The target is phage protein Gp37/Gp68.

Target sequence: MTTMDDGKISYDEEMKIDAKTWNPFTGCTKVSPGCKHCYAETIAQKLHKWGTSGYENGFEFTIHPDRIEKAAPLKRKKPTFYFINSMSDIFHEDADDASIDQVMDVVRKAHWHVFYILTKRSQNMRAYFDRREAPENLWAGVTVEDRKYGLPRLEDLKKTRVRNKHICCEPLLGDLGELDLSGIRLVVGGGESGPEARRAMPEWVSSLRDQCLAQNVHLYWKQWGTYGPDGSRSSKSRTGHLIEGKSYLSIPDELAL

Starting binder, a 63-residue minibinder: MFSLSHVTLLEFLAMDAEERQLLSLYEDYADHVEEKGFDSYDEEEIEEFEEEFEAAFEDLQNQ

Computed backbone of the complex, before any changes:
């Protein structure tokens, strides 16, 4: 049935699948020392002063039962990639299990969407799913910026009862060393951007790339950030994303719906 | 520069953590305006927020 126009359906059209955030919990953890502009903090304060719904507590961690009850993802019929709590952490210390259960019920019911979470609180995530069956359309991951704090999180993730596992090495702030990526389906990585950016050394990145390839794990190296692979400082669009001249922008099909 | 109101998966994957935080704030802001109705607000206030979001996002992308 393919005409010449139909035969031009490309990977780019598949990657035009919508991405949204859904924030039943809000409130950033402390701003990192490298964030001098703090756009999120500044704008959240303005939204608070403006009386924006859900910002009555400013930037403090807040659970929004009204957003959970409204269950916006259930009302969206087009299959969509949802990043949940992208400016917060669903496994924050103040998030009670009952509220997390309600969020996961929405995820489970909205089976035509893909839901994506990222946490630094890997022990809380592991404990939560020890007692609950994870939704099949959930992608759960941990932040792995360096070896000291990141590797324990990777080990917790590997022991977490979730089918779809990813790690986020963004920003990559150190040599991760040898990695056992058993059960990990996706590694997303990138260097740091901004006036205070720290350089991702090319040997750290090449090592990560080689280990993903050797273990058949998808690698999405999105960018070098402010410091390119040669150490030159420029905009992230100019430093690009090529590792030794090659692009690594691979994701699992299930993530792209 | 793509629109913060209509983000594709490809555009989202290219965002870093700061850009994703800004997107979340924008979506919450936009939902608030939609729930109250655009006529409920001073047009100048809406324009100021839209301009601030666009400027912040452009700055982050050009770092």
């Amino acid at each position: 049935m393919t005409t010449m126009d139909d035969g031009k359906i490309s990977y780019d059209e598949e990657m035009k699948i919508d991405a949204k955030t859904w924030n039943p919990f809000t409130g950033c953890t402390k701003v990192s020392p490298g964030c001098k502009h703090c756009y999120a903090e500044t704008i959240a304060q303005k939204l608070h002063k403006w009386g924006t719904s859900g910002y009555e507590n400013g930037f403090e961690f807040t659970i929004h039962p009204d957003r959970i009850e409204k269950a916006a993802p259930l009302k969206r019929k087009k299959p969509t990639f949802y990043f949940i709590n992208s400016m917060s952490d669903i496994f924050h210390e103040d998030a009670d299990d009952a509220s997390i259960d309600q969020v996961m019920d929405v995820v489970r019911k909205a089976h035509w969407h893909v839901f994506y979470i990222l946490t630094k609180r890997s022990q809380n995530m592991r404990a939560y799913f020890d007692r609950r069956e994870a939704p099949e359309n959930l992608w759960a991951g941990v932040t792995v910026e360096d070896r000291k704090y990141g590797l324990p999180r990777l080990e917790d993730l590997k022991k977490t009862r979730v089918r779809n596992k990813h790690i986020c090495c963004e920003p990559l702030l150190g040599d991760l060393g040898e990695l056992d990526l058993s059960g990990i389906r996706l590694v997303v990585g990138g260097g740091e951007s901004g006036p205070e950016a720290r350089r991702a050394m090319p040997e750290w990145v090449s090592s990560l790339r080689d280990q993903c390839l050797a273990q058949n794990v998808h690698l999405y190296w999105k960018q070098w950030g402010t410091y390119g692979p040669d150490g030159s400082r420029s905009s992230k669009s100019r430093t690009g994303h090529l590792i030794e001249g090659k692009s690594y922008l691979s994701i699992p099909d299930e993530l792209a719906l | 520069m793509f629109s913060l109101s209509h983000v594709t998966l490809l555009e989202f994957l290219a965002m870093d953590a700061e850009e994703r935080q800004l997107l979340s704030l924008y979506e919450d802001y936009a939902d608030h305006v939609e729930e109250k109705g655009f006529d409920s607000y001073d047009e100048e206030e809406i324009e100021e927020f839209e301009e601030e979001f666009e400027a912040a996002f452009e700055d982050l992308q050009n770092q």

All structures and outcomes described here are unverified predictions from a structural model, not measurements.

Where Met15Glu + Leu25His + Gln63Leu is made, predicted affinity falls sharply against the starting design, which remains the reference, the best design so far. The variant cannot be placed reliably on the target. Binder Leu25, in helix 2, normally sits among target Ala40, Ile43, Ala44, Leu47, Tyr55 and Met87, a greasy pocket that may reject polar histidine, although either loop replacement could also contribute.

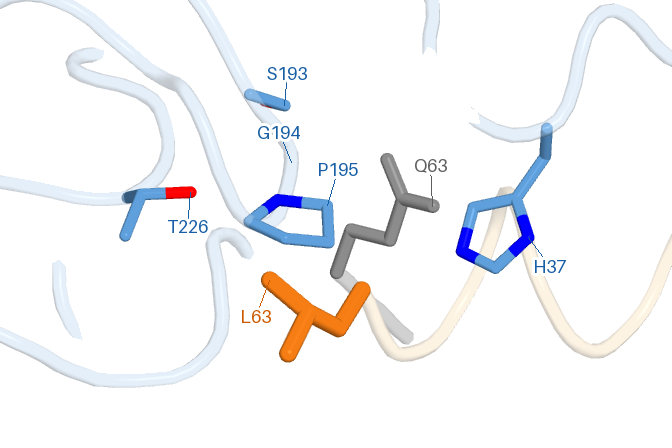
Gln63Leu, laid onto the earlier design's pose near target Ser193, Gly194 and Pro195, with the old side chain gray, the new one orange and target residues blue. Throughout, dashed lines are the polar contacts of just the one model drawn; a bond that most other predictions lack is treated as absent in the text.

Ala17Asp + Glu27Pro is predicted to be detrimental to binding relative to the reference. Both sites lie in helix 2. Glu27 hydrogen-bonds to target Thr21, whereas proline makes no lasting contact and tends to distort a helix. Asp17 loses alanine's faint contact with target Glu170, perhaps through charge repulsion.

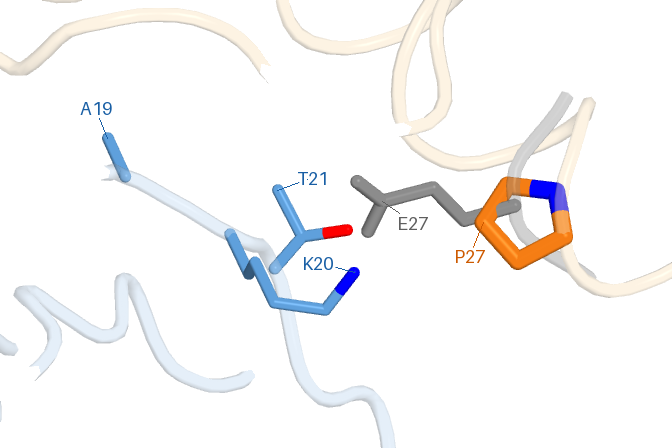
Glu27Pro beside target Ala19, Lys20 and Thr21.

Against the reference, Leu10Glu + Gln63Arg wins on predicted binding. In helix 1, Glu10 still lies against target Met15 and adds a backbone hydrogen bond to it. At the binder's C terminus, Arg63 keeps the backbone bond to target Lys236 but gives up glutamine's packing on Gly194. The added bond may help, though neither replacement is tested alone. Both are carried forward in the new reference.

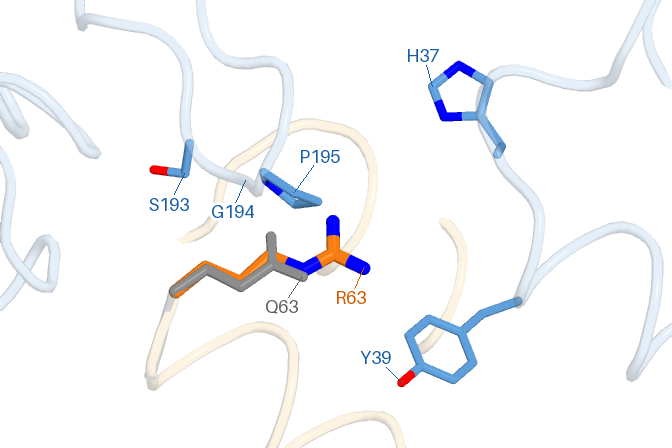
Gln63Arg near target Tyr39, Ser193 and Gly194.

The binder with Asp16Thr + Tyr29Trp is a predicted hit comparable to the reference, which is retained. Loop residue 16 exchanges a salt bridge with target Lys236 for simple packing. In helix 2, tryptophan covers target Leu47 and Trp50 as tyrosine does. Either the salt bridge is dispensable or the larger ring offsets its loss.

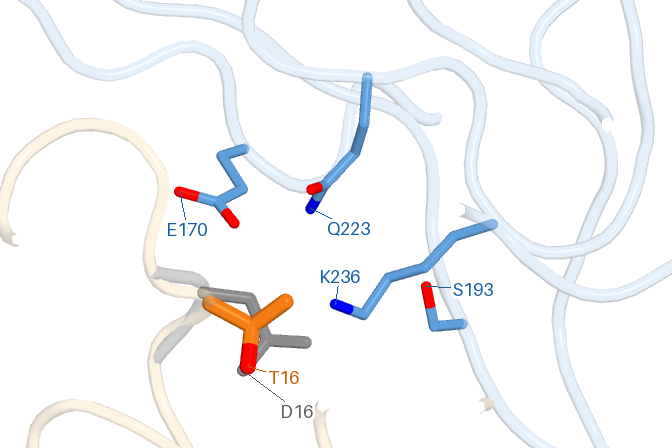
Asp16Thr near target Gln223 and Lys236.

The computed result for Thr8Leu + Leu13Ile + Glu45Val is essentially unaltered binding, so the reference stands. Loop residue 8 still rests on target Lys16. In helix 1, Ile13 keeps target Tyr220 but loses leucine's contacts with Met15 and Ile251, while Val45 in helix 3 gains packing on target Trp50. These modest nonpolar losses and gains may cancel.

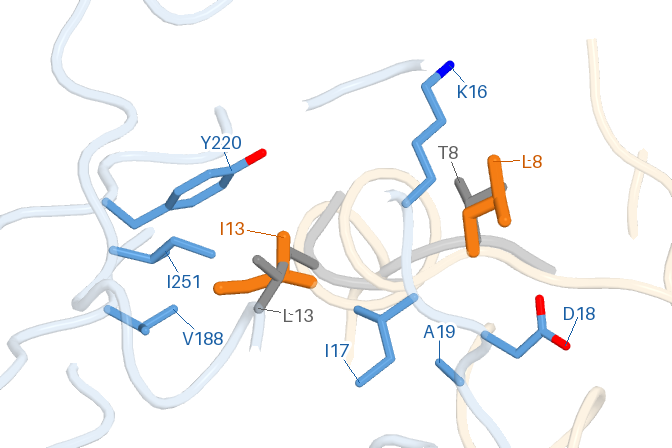
Leu13Ile and Thr8Leu with target Lys16, Tyr220 and Ile251.

The predicted binding outcome for Phe12Trp + Arg20Ala + Leu22Ala, compared with the reference, is a loss. Trp12 keeps phenylalanine's contacts with target Ala19, Phe81 and Phe83 and adds Tyr116, while Ala22 shifts toward target Tyr39. The clearest cost is in helix 2, where Arg20 packs on target Phe83 and forms a salt bridge with Glu170. Alanine can do neither, which plausibly explains the decline.

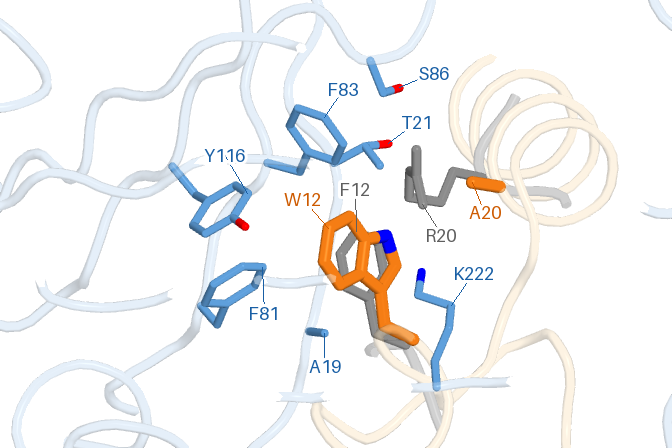
Phe12Trp and Arg20Ala among target Phe81, Phe83, Tyr116 and Lys222.

With Asp28Met + Tyr41Gln, modelled affinity is preserved, and the reference is unchanged. Asp28, in helix 2, hydrogen-bonds to target Tyr55 and pairs with Arg67; methionine simply packs against both. Loop residue 41 loses its contact with target Trp50, which binder Glu45 now touches. Nonpolar contact appears able to stand in for the polar bonds at position 28.

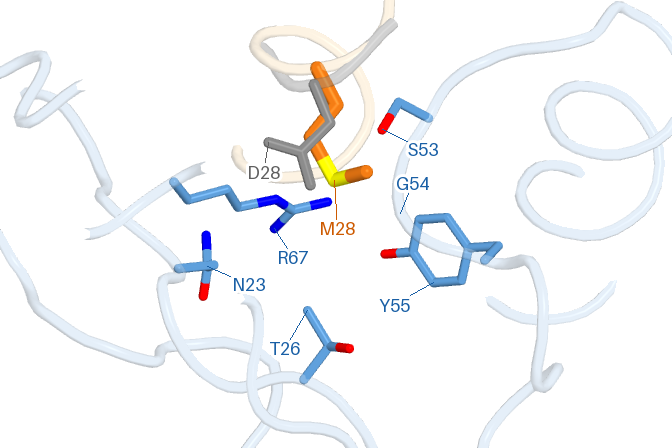
Asp28Met beside target Tyr55 and Arg67.

His32Gly + Glu45Phe + Leu60Trp is predicted to bind less well than the reference. Glycine strips helix 2 of a side chain that contacts target Trp50, Thr52 and Ser53, and may loosen the helix itself. In helix 3, Phe45 reaches target Lys46 and Trp50, but binder Phe49 loses those same partners. Trp60 leaves target Tyr39 and Lys236 for Ser193. The added bulk seems mainly to displace existing contacts.

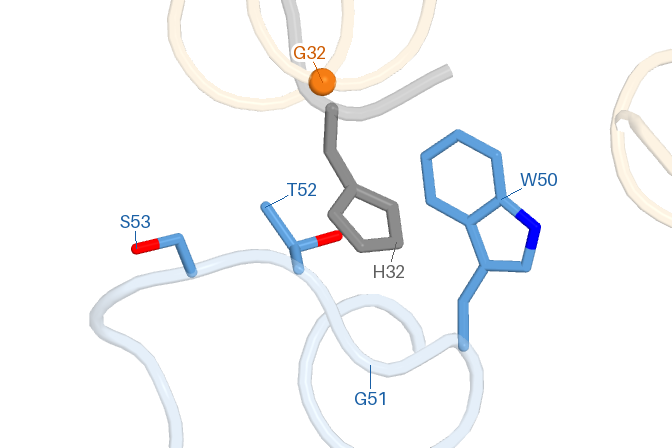
His32Gly next to target Trp50, Thr52 and Ser53.

Against the reference, Leu13Glu + Leu23Tyr + Glu45Arg loses heavily on predicted binding. Tyr23 still meets target Thr21, and Arg45 lies against target Trp50. Glu13 keeps its contact with target Tyr220 and its backbone bond to Lys222, but loses Met15 and Ile251. Isoleucine loses those too, in a neutral variant, so the more probable trouble is a charge placed in nonpolar surroundings.

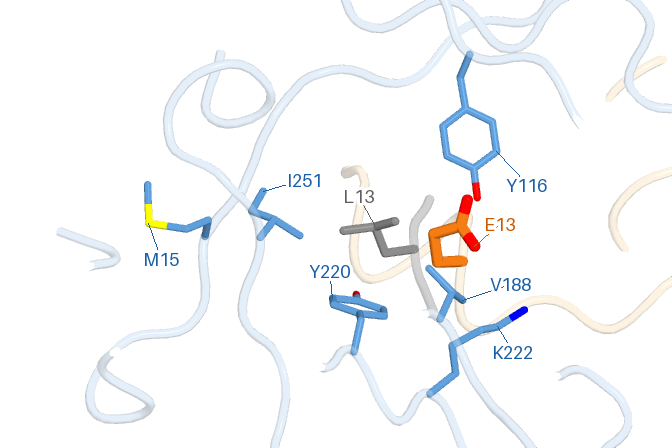
Leu13Glu among target Met15, Val188, Tyr220 and Ile251.

The binder with Met15Asn + Arg20Lys + Asp28Met is a far weaker predicted hit than the reference, with no dependable binding arrangement. Asp28Met was tolerated earlier, so suspicion falls on the other two. Lysine may not reproduce arginine's contacts with target Phe83 and Glu170. Binder Met15 bonds to target Lys222 through its backbone, and its side chain may help shape that loop.

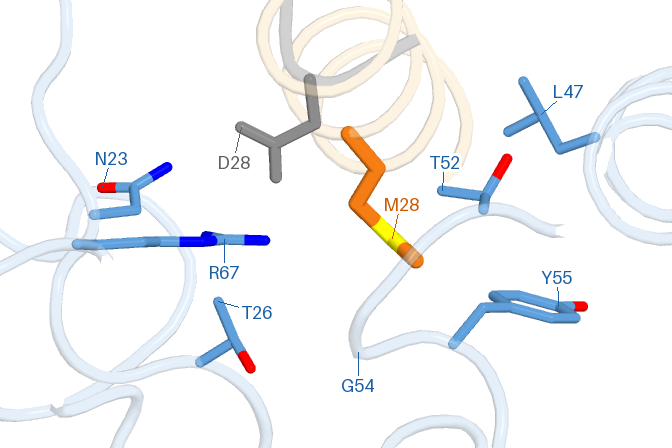
Asp28Met with target Asn23, Tyr55 and Arg67.

The computed result for Glu10Phe + Ser24Lys is weaker binding than the reference. Phe10 touches target Asp12 and gives up both the packing and the backbone bond to target Met15. In helix 2, small Ser24 fits against target Thr21 and Met87 and hydrogen-bonds to Ser86. Lysine keeps Met87 but reaches toward Asn23 and Tyr55, and may be too long for the site.

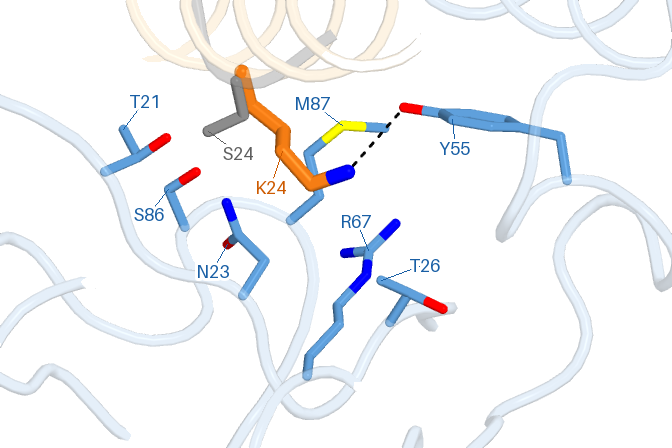
Ser24Lys among target Asn23, Tyr55, Ser86 and Met87.

The predicted binding outcome for Val7Gln + Phe12Glu + Leu25Gln is a large loss against the reference, and the model finds no convincing way to seat the variant. Val7 normally pairs its backbone with target Ala19. Phe12 and Leu25 occupy separate hydrophobic sites, around target Phe81 and Ile43 respectively. Making both polar probably removes two anchors at once.

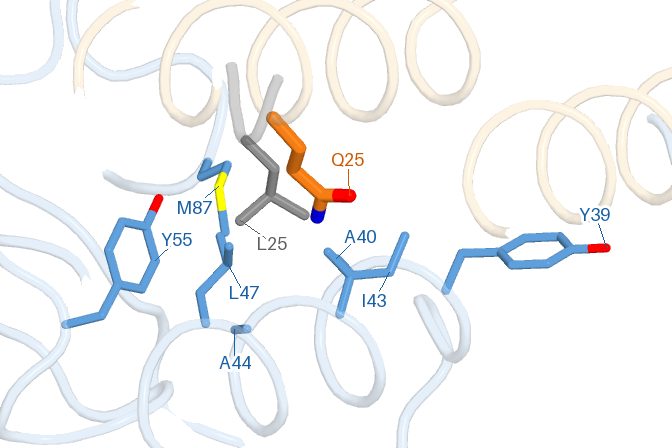
Leu25Gln, laid onto the earlier design's pose among target Ala40, Ile43, Leu47 and Met87.

Where Ala17Val + Tyr29Asp is made, expected affinity slips below that of the reference. Val17 packs against target Glu170. Asp29 still touches target Leu47 and gains a hydrogen bond to Thr52, but both it and binder His32 lose target Trp50. A short carboxylate is probably a poor substitute for a ring on this surface.

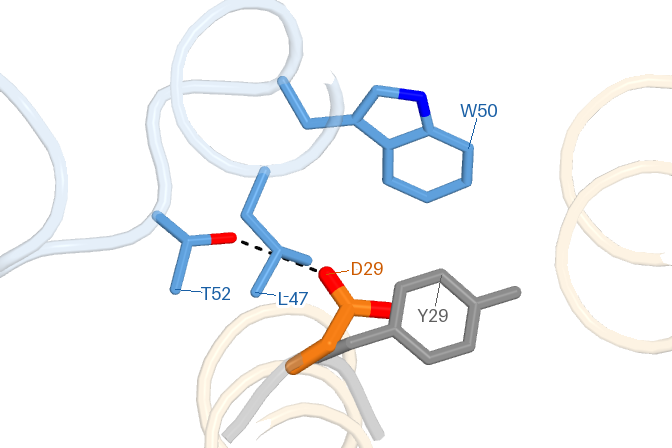
Tyr29Asp near target Leu47, Trp50 and Thr52.

Glu27Gln + Phe57Met is predicted to be neutral for binding, leaving the reference in place. Glutamine reproduces glutamate's packing on target Lys20 and its hydrogen bonds to Thr21, suggesting that position 27 needs hydrogen bonding more than charge. Position 57, in helix 3, makes no sustained target contact with either side chain.

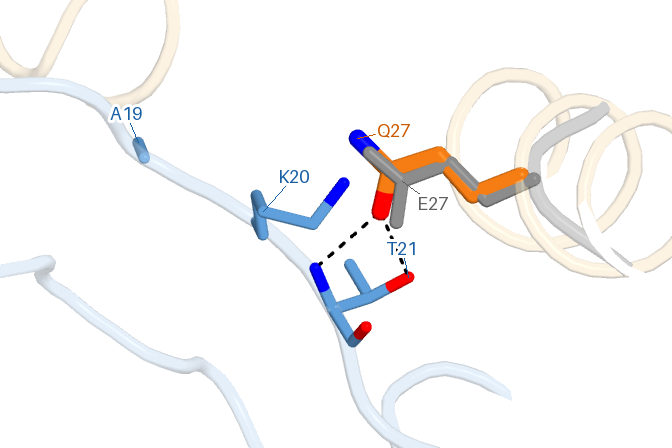
Glu27Gln beside target Lys20 and Thr21.

Against the reference, Leu13Met + Tyr29Trp + Phe49Gln wins on modelled binding. Flexible, nonpolar Met13 keeps target Met15 and Tyr220, though not Ile251. Trp29 holds target Leu47 and Trp50, while Gln49 in helix 3 retains only Trp50 of phenylalanine's partners. Elsewhere, binder Ala17 gains a backbone bond to target Glu170 and binder Leu22 settles on target Ile43, but binder Ser24 loses contacts. This mixed exchange does not clearly explain the gain, and Tyr29Trp appeared earlier in a neutral variant. All three replacements enter the new reference.

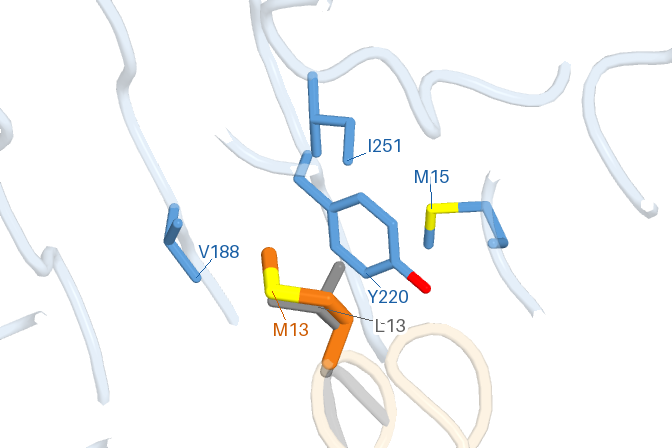
Leu13Met among target Met15, Val188, Tyr220 and Ile251.

The binder with Leu9Val + Met13His is a much weaker predicted hit than this reference. Leu9, in helix 1, packs on target Met15, Ile17, Phe81 and Ala256; the shorter valine reaches only Ile17 and Phe81. Binder residues 9 and 10 also lose their backbone bonds to target Met15. His13 touches target Phe81, Tyr220 and Ile251, but its polar ring may suit them poorly.

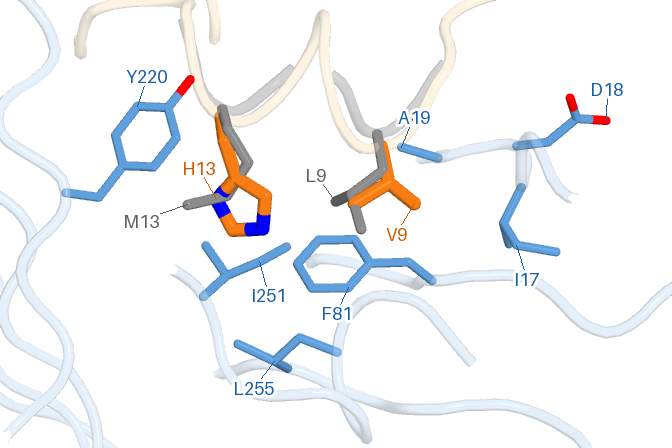
Leu9Val and Met13His with target Ile17, Phe81, Tyr220 and Ile251.

The computed result for Glu18Arg + Leu22Phe + Gln49Glu is weaker binding than the reference. Each new side chain adds contacts: Arg18 with target Ser193, Phe22 with target Tyr39, and Glu49 through a salt bridge to target Lys46 and a hydrogen bond to Trp50. However, binder Arg20 loses target Phe83 and Ser86, and binder Gln21 loses target Ala40. The bulkier residues may nudge helix 2 out of position.

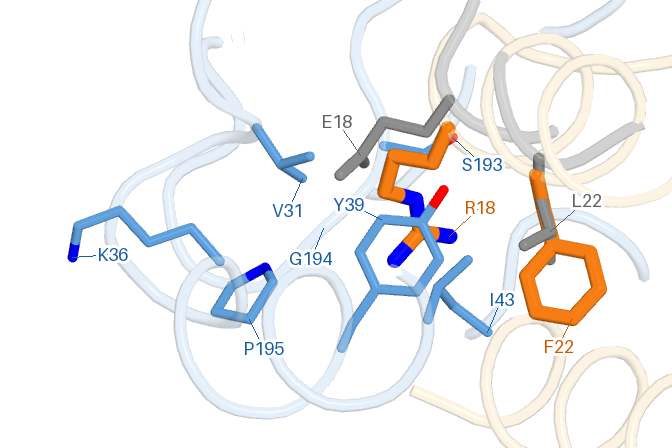
Glu18Arg and Leu22Phe near target Tyr39, Ile43 and Ser193.

The predicted binding outcome for Met13Glu + Arg20Lys + Arg63His is a large loss against the reference. Glu13 again brings charge to a nonpolar site and loses target Met15. Lys20 forfeits arginine's contacts with target Phe83, Ser86 and Glu170, yet stays near the like charge of target Lys222. His63 drops the backbone bond to target Lys236. Any of these could contribute.

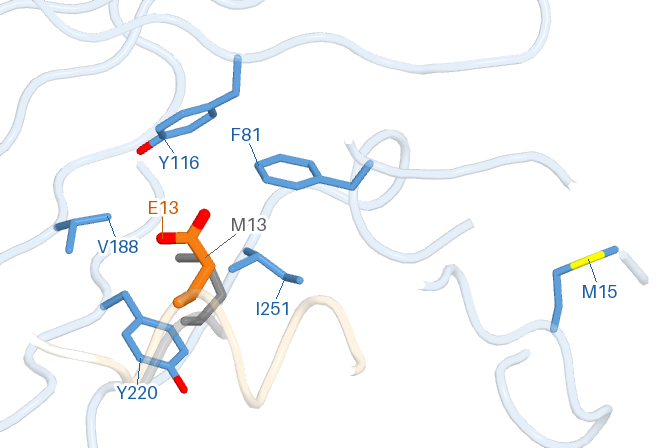
Met13Glu among target Met15, Phe81, Tyr220 and Ile251.

The best design overall carries Leu10Glu + Leu13Met + Tyr29Trp + Phe49Gln + Gln63Arg. It is predicted to bind far better than the starting design, with a confidently modelled interface.

Final binder: MFSLSHVTLEEFMAMDAEERQLLSLYEDWADHVEEKGFDSYDEEEIEEQEEEFEAAFEDLQNR

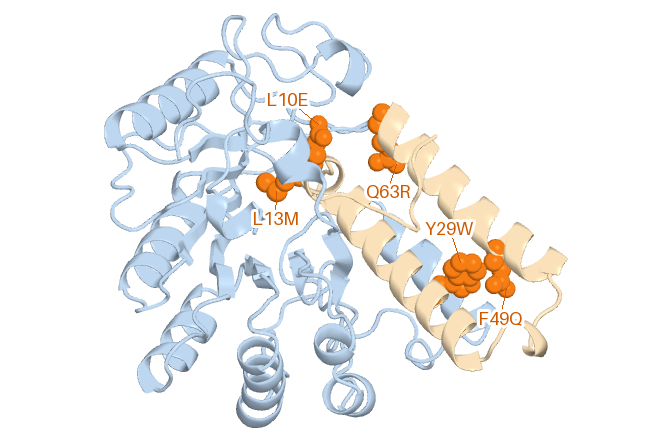
The whole final complex, with the target pale blue, the binder pale orange and the side chains that differ from the start shown as orange spheres.

The predictions favor a binder with well-fitted hydrophobic anchors, although every inference about a single position comes from combined replacements. Binder Leu9 and Phe12 cover the target surface around Ile17, Phe81 and Phe83, and position 13 suits methionine, leucine or isoleucine against target Tyr220. Binder Leu25 fills the pocket around target Ile43, Leu47 and Met87, while position 29 suits an aromatic ring against target Trp50.

Among polar contacts, the predictions favor arginine at binder position 20, paired with target Glu170, a small residue at 24, glutamate or glutamine at 27 for target Thr21, and histidine at 32 for target Ser53. They also favor keeping binder Met15, along with the backbone bonds from binder residues 7, 9 and 10 to target residues 15 to 19 and from binder Arg63 to target Lys236. Binder positions 16, 28, 41 and 57 appear more forgiving.

The changes to avoid, on these predictions, are polar or charged side chains at binder positions 12, 13 and 25, a shorter one at 9, lysine or alanine at 20, proline or glycine in helix 2, and bulk that gains new contacts at the expense of established ones.